# Designing a nanobody against a DUF1493 family protein

A histidine, with a ring that can both give and accept hydrogen bonds, sits between a short helix and a proline-rich loop on the target, a DUF1493 family protein from Enterobacterales. The binder is a nanobody (VHH) modelled against this site.

Target sequence: MDSLSEEIITFVRDNYARRRFIFWGERLPVTAETSLRDDLKLTIETAGALMHEYFERWNVESLGFDIRNYVHPELPGTGEIPDPHKPLTVSMLIDSARAGHWLYT

Starting nanobody: EVQLVESGGGLVQPGGSLTLSCAASGFTFSDFEMAWYRQAPGKKRELVAYIYINDSISYMKSVKGRFTISRDNAKNSVYLQMNSLRAEDTAVYYCAAVDAFDGVIYWGQGTLVTVSS

Folding the sequences together gives this model.
Amino acid sequence: MDSLSEEIITFVRDNYARRRFIFWGERLPVTAETSLRDDLKLTIETAGALMHEYFERWNVESLGFDIRNYVHPELPGTGEIPDPHKPLTVSMLIDSARAGHWLYT
Amino acid sequence: EVQLVESGGGLVQPGGSLTLSCAASGFTFSDFEMAWYRQAPGKKRELVAYIYINDSISYMKSVKGRFTISRDNAKNSVYLQMNSLRAEDTAVYYCAAVDAFDGVIYWGQGTLVTVSS
């Protein structure tokens, strides 16, 4: 695993992965396949903050990125209709950092 | 100051069609997701159709293929075209405007749709 992948995984884990138990202190696991919405269960506000820091830290151009396409608040009845939101995984962050711009518009 | 005003409800026979309209004011319409909900007597309010911020659309299973949601940002309006209406579609229909960042929902006052012979 290259240095860039390790940096981004560590950034996500250390800053945005919740600890399972305060007593145990262990953070949720983070890999390239980890989903910000489905695995880390980040709110739209927190995921937006993560993406903002990520774009700045790795100098990734964010043209066309809109967090609302990836993360949505829970609303009455939305669990009973198809969810059209795009995946948002750590591998997408790694790939876009290698490219210097967001790849998934 | 946020206002959503539904219209177009009424009495219709099974198999018939209706178009519901919702006129919005008091907010930047294009920044909001739009939806239609409905509530039959004695039942919980249920989501019928939803337009996400990227214009993706989802329908509840029982109305897919019969109902069409659309929006017109120039007219600050959202519509629900209801075709092949059934008795179980009888309900008060509510327009909803949703701020996707905080999940706050603004509701209209509702328009009654009755499907009966």

Residues are numbered sequentially along each chain, not by an antibody scheme. The histidine is target H72, with R68 in the helix before it and L75 through H85 along the stretch after it. All structures here are computed, and the effect of each edit is inferred from the modelled interface rather than measured. Each mutant is built on the current lead, the best design so far, and compared with it.

1. The first edit is I57K, at a CDR2 isoleucine with no lasting contact with the target. Is I57K likely to strengthen binding? Prediction: Yes, likely. The lysine makes no stable contact either, so the contacts do not explain the gain. This mutant becomes the current lead.

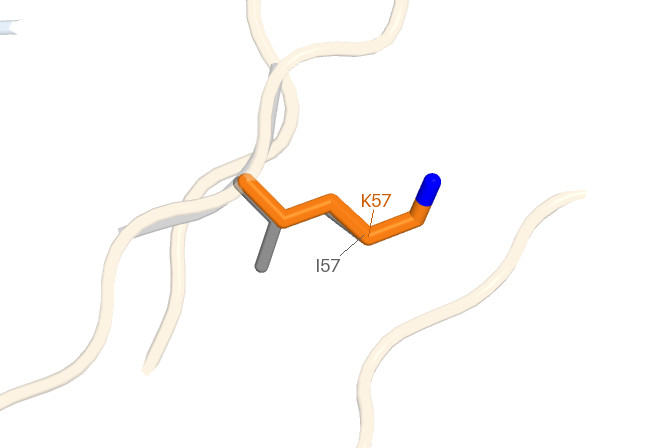
Close-up of I57K, with the old side chain gray and the new one orange; target residues, blue in close-ups, are too distant to be drawn here. Here and below, any dashes link polar atoms that lie close in one sampled model; the text follows the consensus of the predictions, so the two can differ.

2. Y52W/D102E enlarges a CDR2 tyrosine that lies against target H72, P84 and H85, and lengthens a CDR3 aspartate that has no regular partner on the target. Is this mutant going to bind worse? Prediction: No, better. W52 keeps the tyrosine's contacts and adds target T78 and I81, while E102 stays unengaged. Binder Y50 shifts its packing from target H72 and L75 to T78 and I81, retaining its hydrogen bond to H72. The broader ring plausibly covers this surface more fully, though neither edit is tested alone. Both are carried forward.

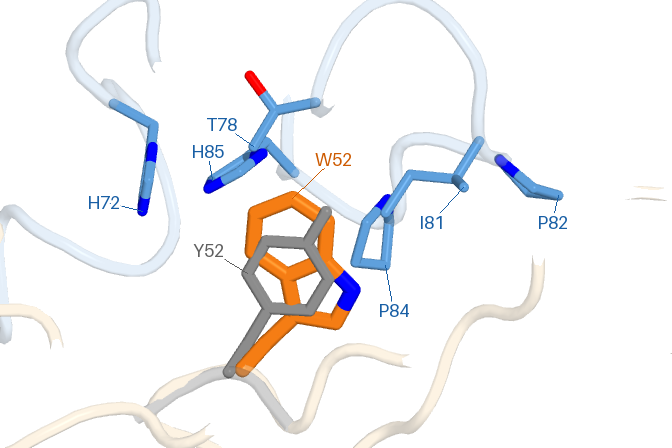
Close-up of Y52W with target H72, T78, I81, P82, P84 and H85.

3. Y50M/I105P replaces the CDR2 tyrosine that hydrogen-bonds to target H72 and rests on T78 and I81, along with a CDR3 isoleucine that meets target L75 and P76. Does this mutant hold on to the target more tightly? Prediction: Seemingly not; its grip loosens greatly. The nanobody cannot be placed reliably. Methionine lacks the tyrosine's hydroxyl and proline may distort the CDR3 backbone, so either could be responsible. Neither is kept.

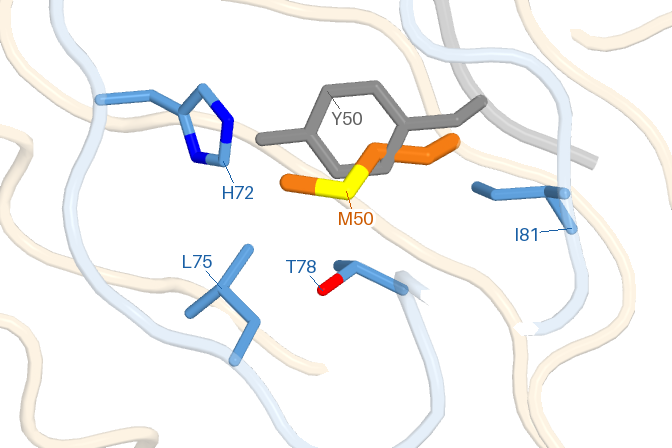
Close-up of Y50M with target H72, L75, T78 and I81.

4. G103D puts an acidic side chain on a CDR3 glycine that only grazes target P73 and L75. What does G103D do to binding? Prediction: It weakens binding sharply. No dependable bound arrangement emerges. A charged group is probably a poor neighbour for these nonpolar residues, or aspartate may be too large for the space. The glycine stays.

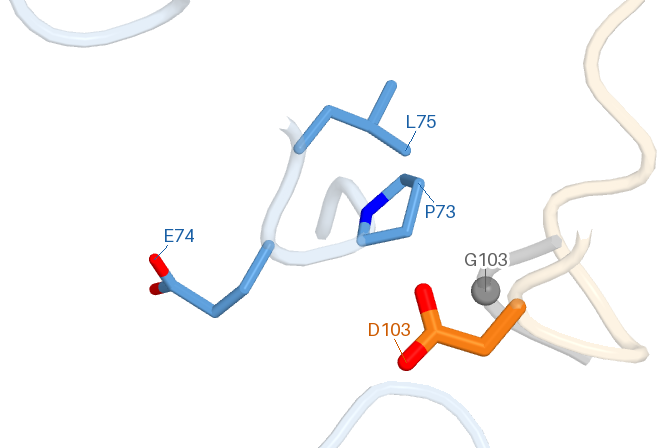
Close-up of G103D with target P73, E74 and L75.

5. E33N changes the CDR1 glutamate that hydrogen-bonds to target H72. Is E33N likely to strengthen binding? Prediction: No, it probably weakens it a great deal. The modelled complex is too uncertain to read contacts from. Asparagine can form hydrogen bonds, but it is shorter and uncharged, so it may be unable to reach and hold the histidine. The current lead is unchanged.

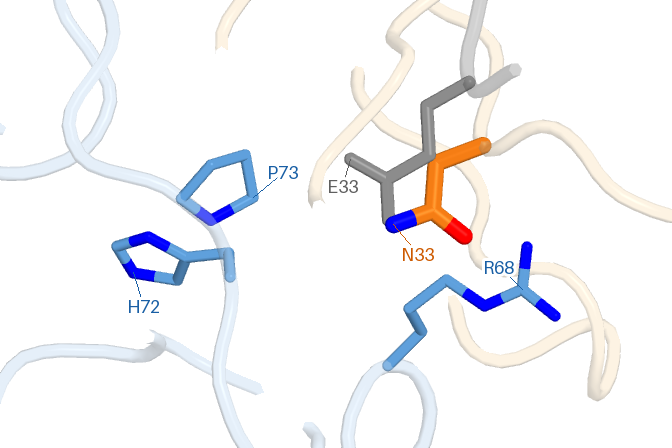
Close-up of E33N with target R68, H72 and P73.

6. N54T/A100E alters a CDR2 asparagine that brushes target N69 and a CDR3 alanine that sits against target R68. Is this mutant going to bind worse? Prediction: Yes, far worse. The nanobody's position becomes uncertain. Glutamate beside arginine might suggest a salt bridge, but a long, charged side chain could fit badly where a methyl group sat. The effect of N54T cannot be separated out, and both edits are dropped.

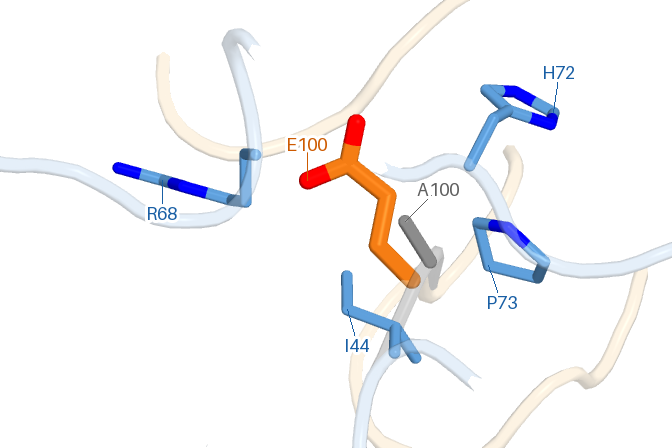
Close-up of A100E with target I44, R68, H72 and P73.

7. I53D/I105L changes a CDR2 isoleucine that leans on target R68 and the CDR3 isoleucine beside target L75 and P76. Does this mutant hold on more tightly? Prediction: Seemingly not; its grip is much looser. D53 hydrogen-bonds to target H85 and leaves R68, while L105 retains only P76. Binder E33 gains packing against target H72, but target R68 loses its hydrogen bond to the binder's D31 backbone and its contact with binder A100. Binder F101 also parts from target I67. The new bond apparently cannot make up for the losses along the helix, although either edit may contribute. Neither is kept.

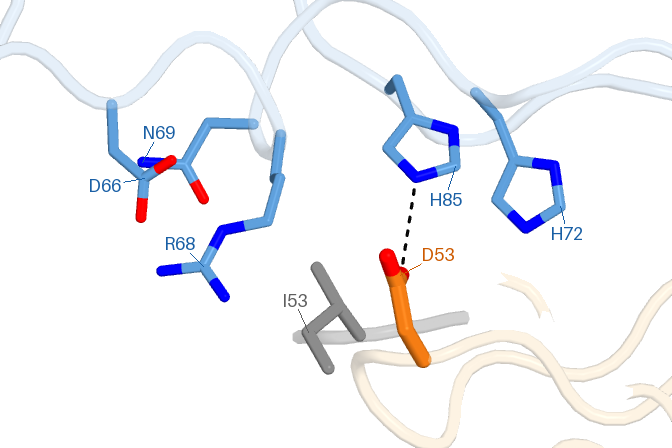
Close-up of I53D with target D66, R68, N69, H72 and H85.

8. A100V gives a branched side chain to the CDR3 alanine that touches target R68. What does A100V do to binding? Prediction: It strengthens binding. V100 still meets target R68 and now reaches H72 and P73 as well. A little more nonpolar bulk probably fills space that alanine leaves open, without burying a polar group. The edit joins I57K/Y52W/D102E in the current lead.

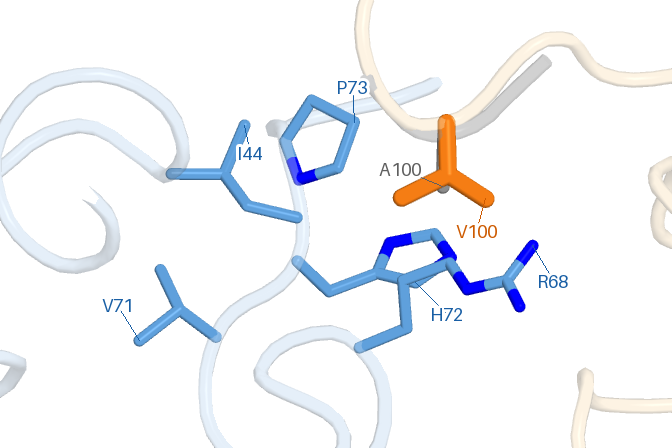
Close-up of A100V with target I44, R68, V71, H72 and P73.

9. N54H/F101A replaces the CDR2 asparagine at the edge of target N69 and a CDR3 phenylalanine that lies across target I44, I67 and R68. Is this pair likely to strengthen binding? Prediction: No, it probably weakens it severely. H54 presses against target D66 and N69 and hydrogen-bonds to both, but A101 only skims I44, and binder V100 loses touch with target R68. Losing the ring may outweigh the added polar contacts, though the histidine could carry a cost of its own. The current lead stands.

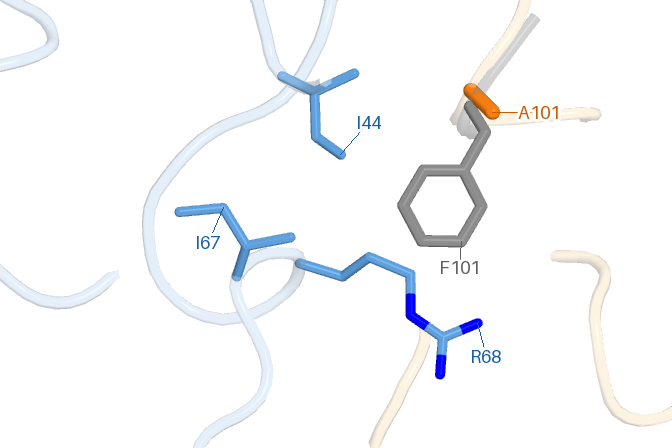
Close-up of F101A with target I44, I67 and R68.

10. F101V changes only that phenylalanine, whose ring covers target I44, I67 and R68. Is the F101V mutant going to bind worse? Prediction: Yes, worse. Valine makes just a glancing contact with target I44. Being nonpolar seems insufficient here; the side chain probably also needs the reach and breadth of the ring. F101 is retained.

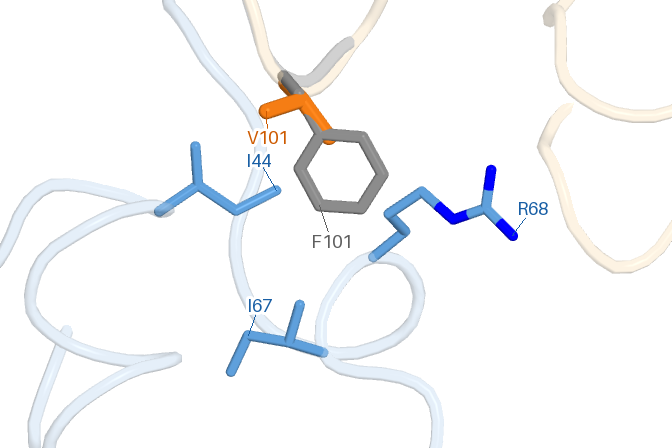
Close-up of F101V with target I44, I67 and R68.

11. Y50L puts leucine in place of the CDR2 tyrosine that hydrogen-bonds to target H72 and lies on T78 and I81. Does the Y50L mutant hold on more tightly? Prediction: Seemingly not; its grip loosens greatly. No trustworthy placement is found. Leucine offers nonpolar surface but neither a flat ring nor a hydroxyl, which suggests that at least one of those features matters. The edit is dropped.

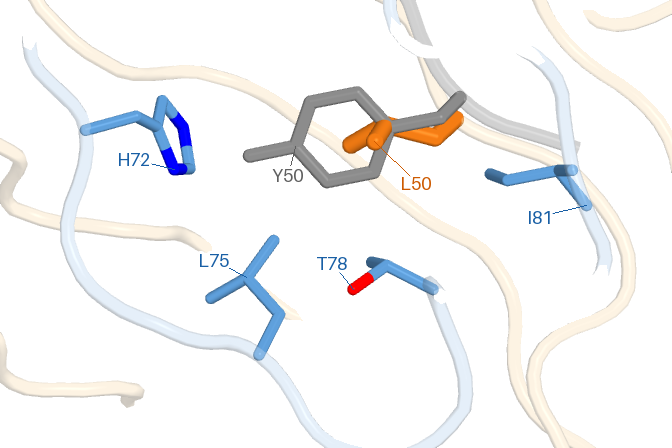
Close-up of Y50L with target H72, L75, T78 and I81.

12. F101E swaps the CDR3 ring that spans target I44, I67 and R68 for an acid. What does F101E do to binding? Prediction: It weakens binding. E101 stays against target R68 but loses both isoleucines. Like valine, glutamate appears unable to cover the whole patch, and any attraction to the arginine does not seem to compensate. The phenylalanine stays.

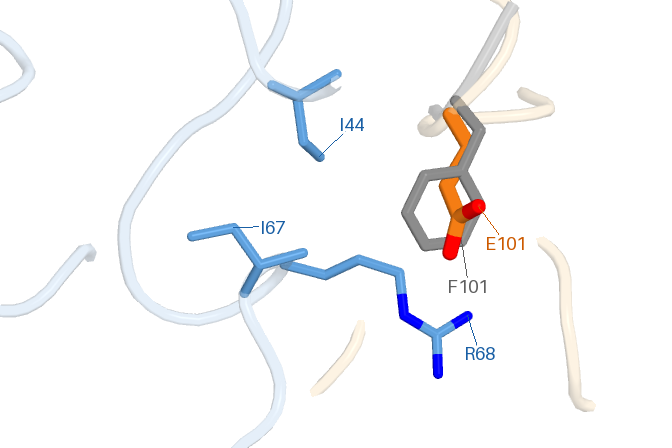
Close-up of F101E with target I44, I67 and R68.

13. G103A adds a methyl group to the CDR3 glycine that lightly touches target P73 and L75. Is G103A likely to strengthen binding? Prediction: No, probably neutral. A103 settles against target P73, while binder V98 loses contact with target L75, so gain and loss may cancel. This suggests that the trouble with G103D lies in aspartate's charge or size more than in a need for glycine. The edit is not carried forward.

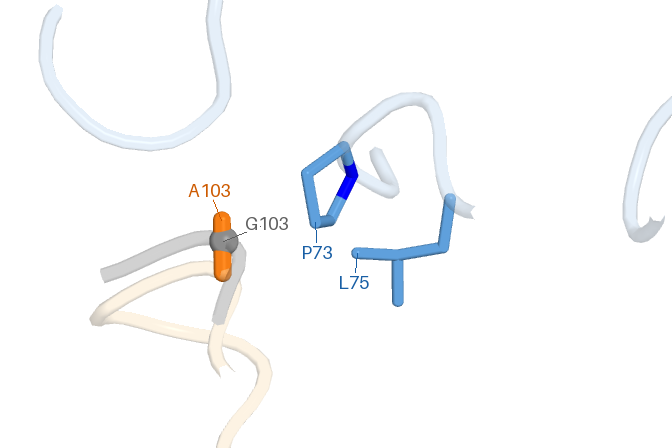
Close-up of G103A with target P73 and L75.

14. E33L puts a nonpolar side chain where the CDR1 glutamate hydrogen-bonds to target H72. Is the E33L mutant going to bind worse? Prediction: Yes, far worse. The complex has no well-defined arrangement. Leucine's side chain cannot form a hydrogen bond, and its bulk is apparently no substitute. The current lead keeps E33.

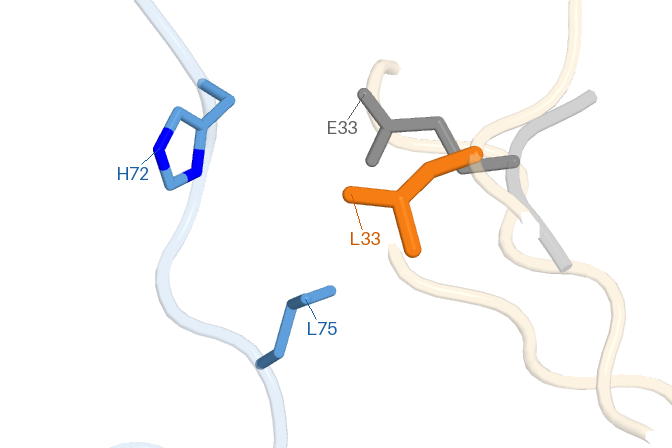
Close-up of E33L with target H72 and L75.

15. Y50S exchanges the CDR2 tyrosine, in contact with target H72, T78 and I81, for a small residue that also bears a hydroxyl. Does the Y50S mutant hold on more tightly? Prediction: Seemingly not; its grip is far weaker. Its contacts cannot be assigned with confidence. Serine's hydroxyl probably lies too near the backbone to reach target H72, and no ring remains to cover T78 and I81. The edit is set aside.

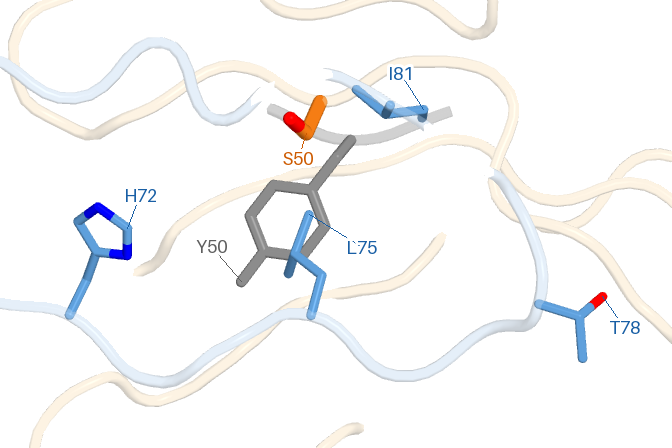
Close-up of Y50S with target H72, L75, T78 and I81.

16. Y50R places a long, positive side chain where the same tyrosine meets target H72, T78 and I81. What does Y50R do to binding? Prediction: It weakens binding greatly. The nanobody finds no convincing position. Arginine has length and hydrogen-bond donors, but its charge and flexibility probably make it a poor stand-in for a rigid ring tipped with a hydroxyl, a combination that methionine, leucine and serine also lack. Y50 remains.

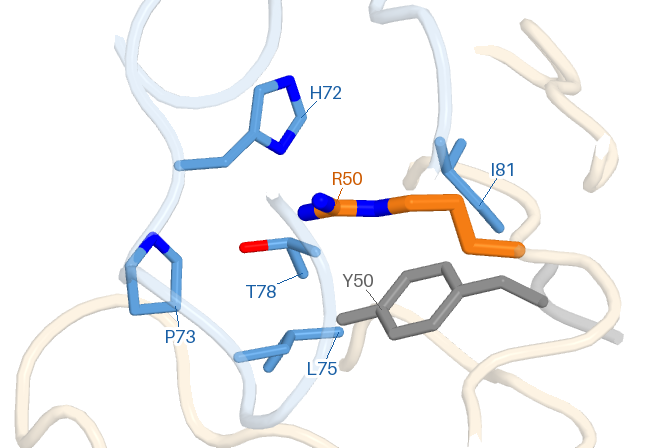
Close-up of Y50R with target H72, P73, L75, T78 and I81.

17. E33H substitutes histidine for the CDR1 glutamate that partners target H72. Is E33H likely to strengthen binding? Prediction: No, it probably weakens it severely. The bound geometry is unresolved. Taken with asparagine and leucine, this result suggests that the position depends on glutamate's reach, its negative charge, or both. The current lead is unchanged.

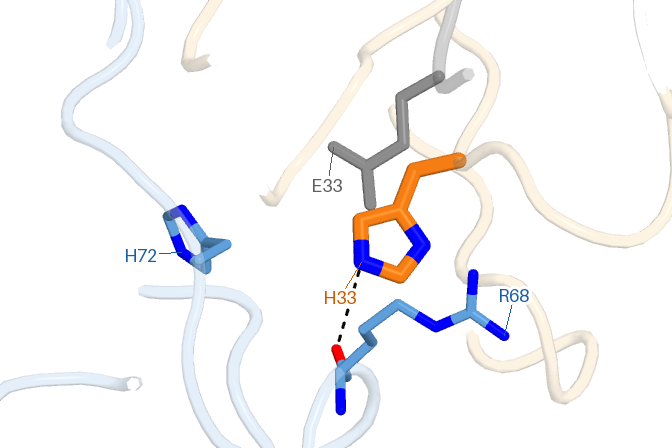
Close-up of E33H with target R68 and H72.

18. V100N replaces the CDR3 valine nestled among target R68, H72 and P73 with a polar residue of similar size. Is the V100N mutant going to bind worse? Prediction: Yes, far worse. N100 still touches target R68 and P73 but loses H72, and shows no hydrogen bond to the target. Its amide probably gives up water without gaining a partner, in a spot better suited to a compact nonpolar group. The valine stays.

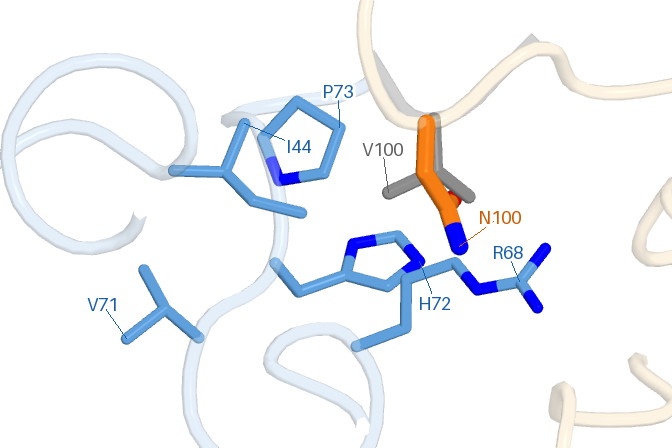
Close-up of V100N with target I44, R68, V71, H72 and P73.

The best design overall is mutant 8, which carries I57K/Y52W/A100V/D102E. It is predicted to bind far better than the starting nanobody, and its interface is modelled with confidence.

Final sequence: EVQLVESGGGLVQPGGSLTLSCAASGFTFSDFEMAWYRQAPGKKRELVAYIWINDSKSYMKSVKGRFTISRDNAKNSVYLQMNSLRAEDTAVYYCAAVDVFEGVIYWGQGTLVTVSS

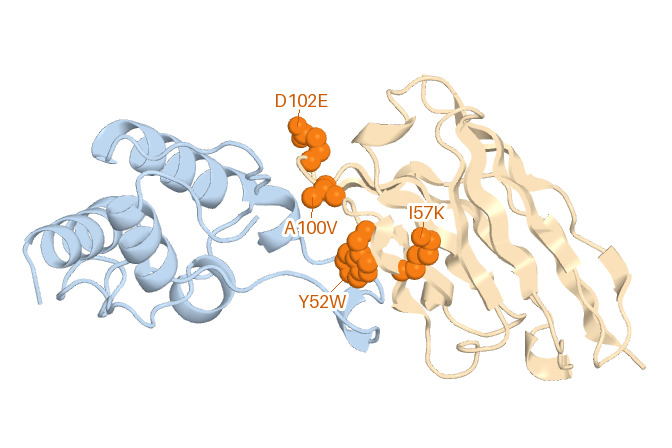
The whole final complex, with the target pale blue, the binder pale orange and the side chains that differ from the start as orange spheres.

The predictions favor a binder that surrounds target H72, with hydrogen bonds from a glutamate at position 33 and a tyrosine at 50, and close packing from a compact nonpolar valine at 100. They also favor broad rings on either side: phenylalanine at 101 across target I44, I67 and R68, and probably tryptophan at 52 across target H72, T78, I81, P84 and H85, although its benefit is not separated from that of D102E. Lysine at 57 is favored for reasons the contacts do not reveal.

The rest of the modelled interface comes from binder I53 and the D31 backbone at target R68, binder Y37, V98 and I105 around target L75 and P76, and binder L47 and S58 along target G77 to P82. None of these is edited alone, so their ideal side chains remain open.

The predictions argue against replacing binder E33 or Y50, giving up the ring at 101, putting a polar side chain at 100, or placing aspartate at 103, where glycine or alanine fits. They also suggest caution in trading nonpolar packing along the target's helix for new hydrogen bonds at the edge of the site.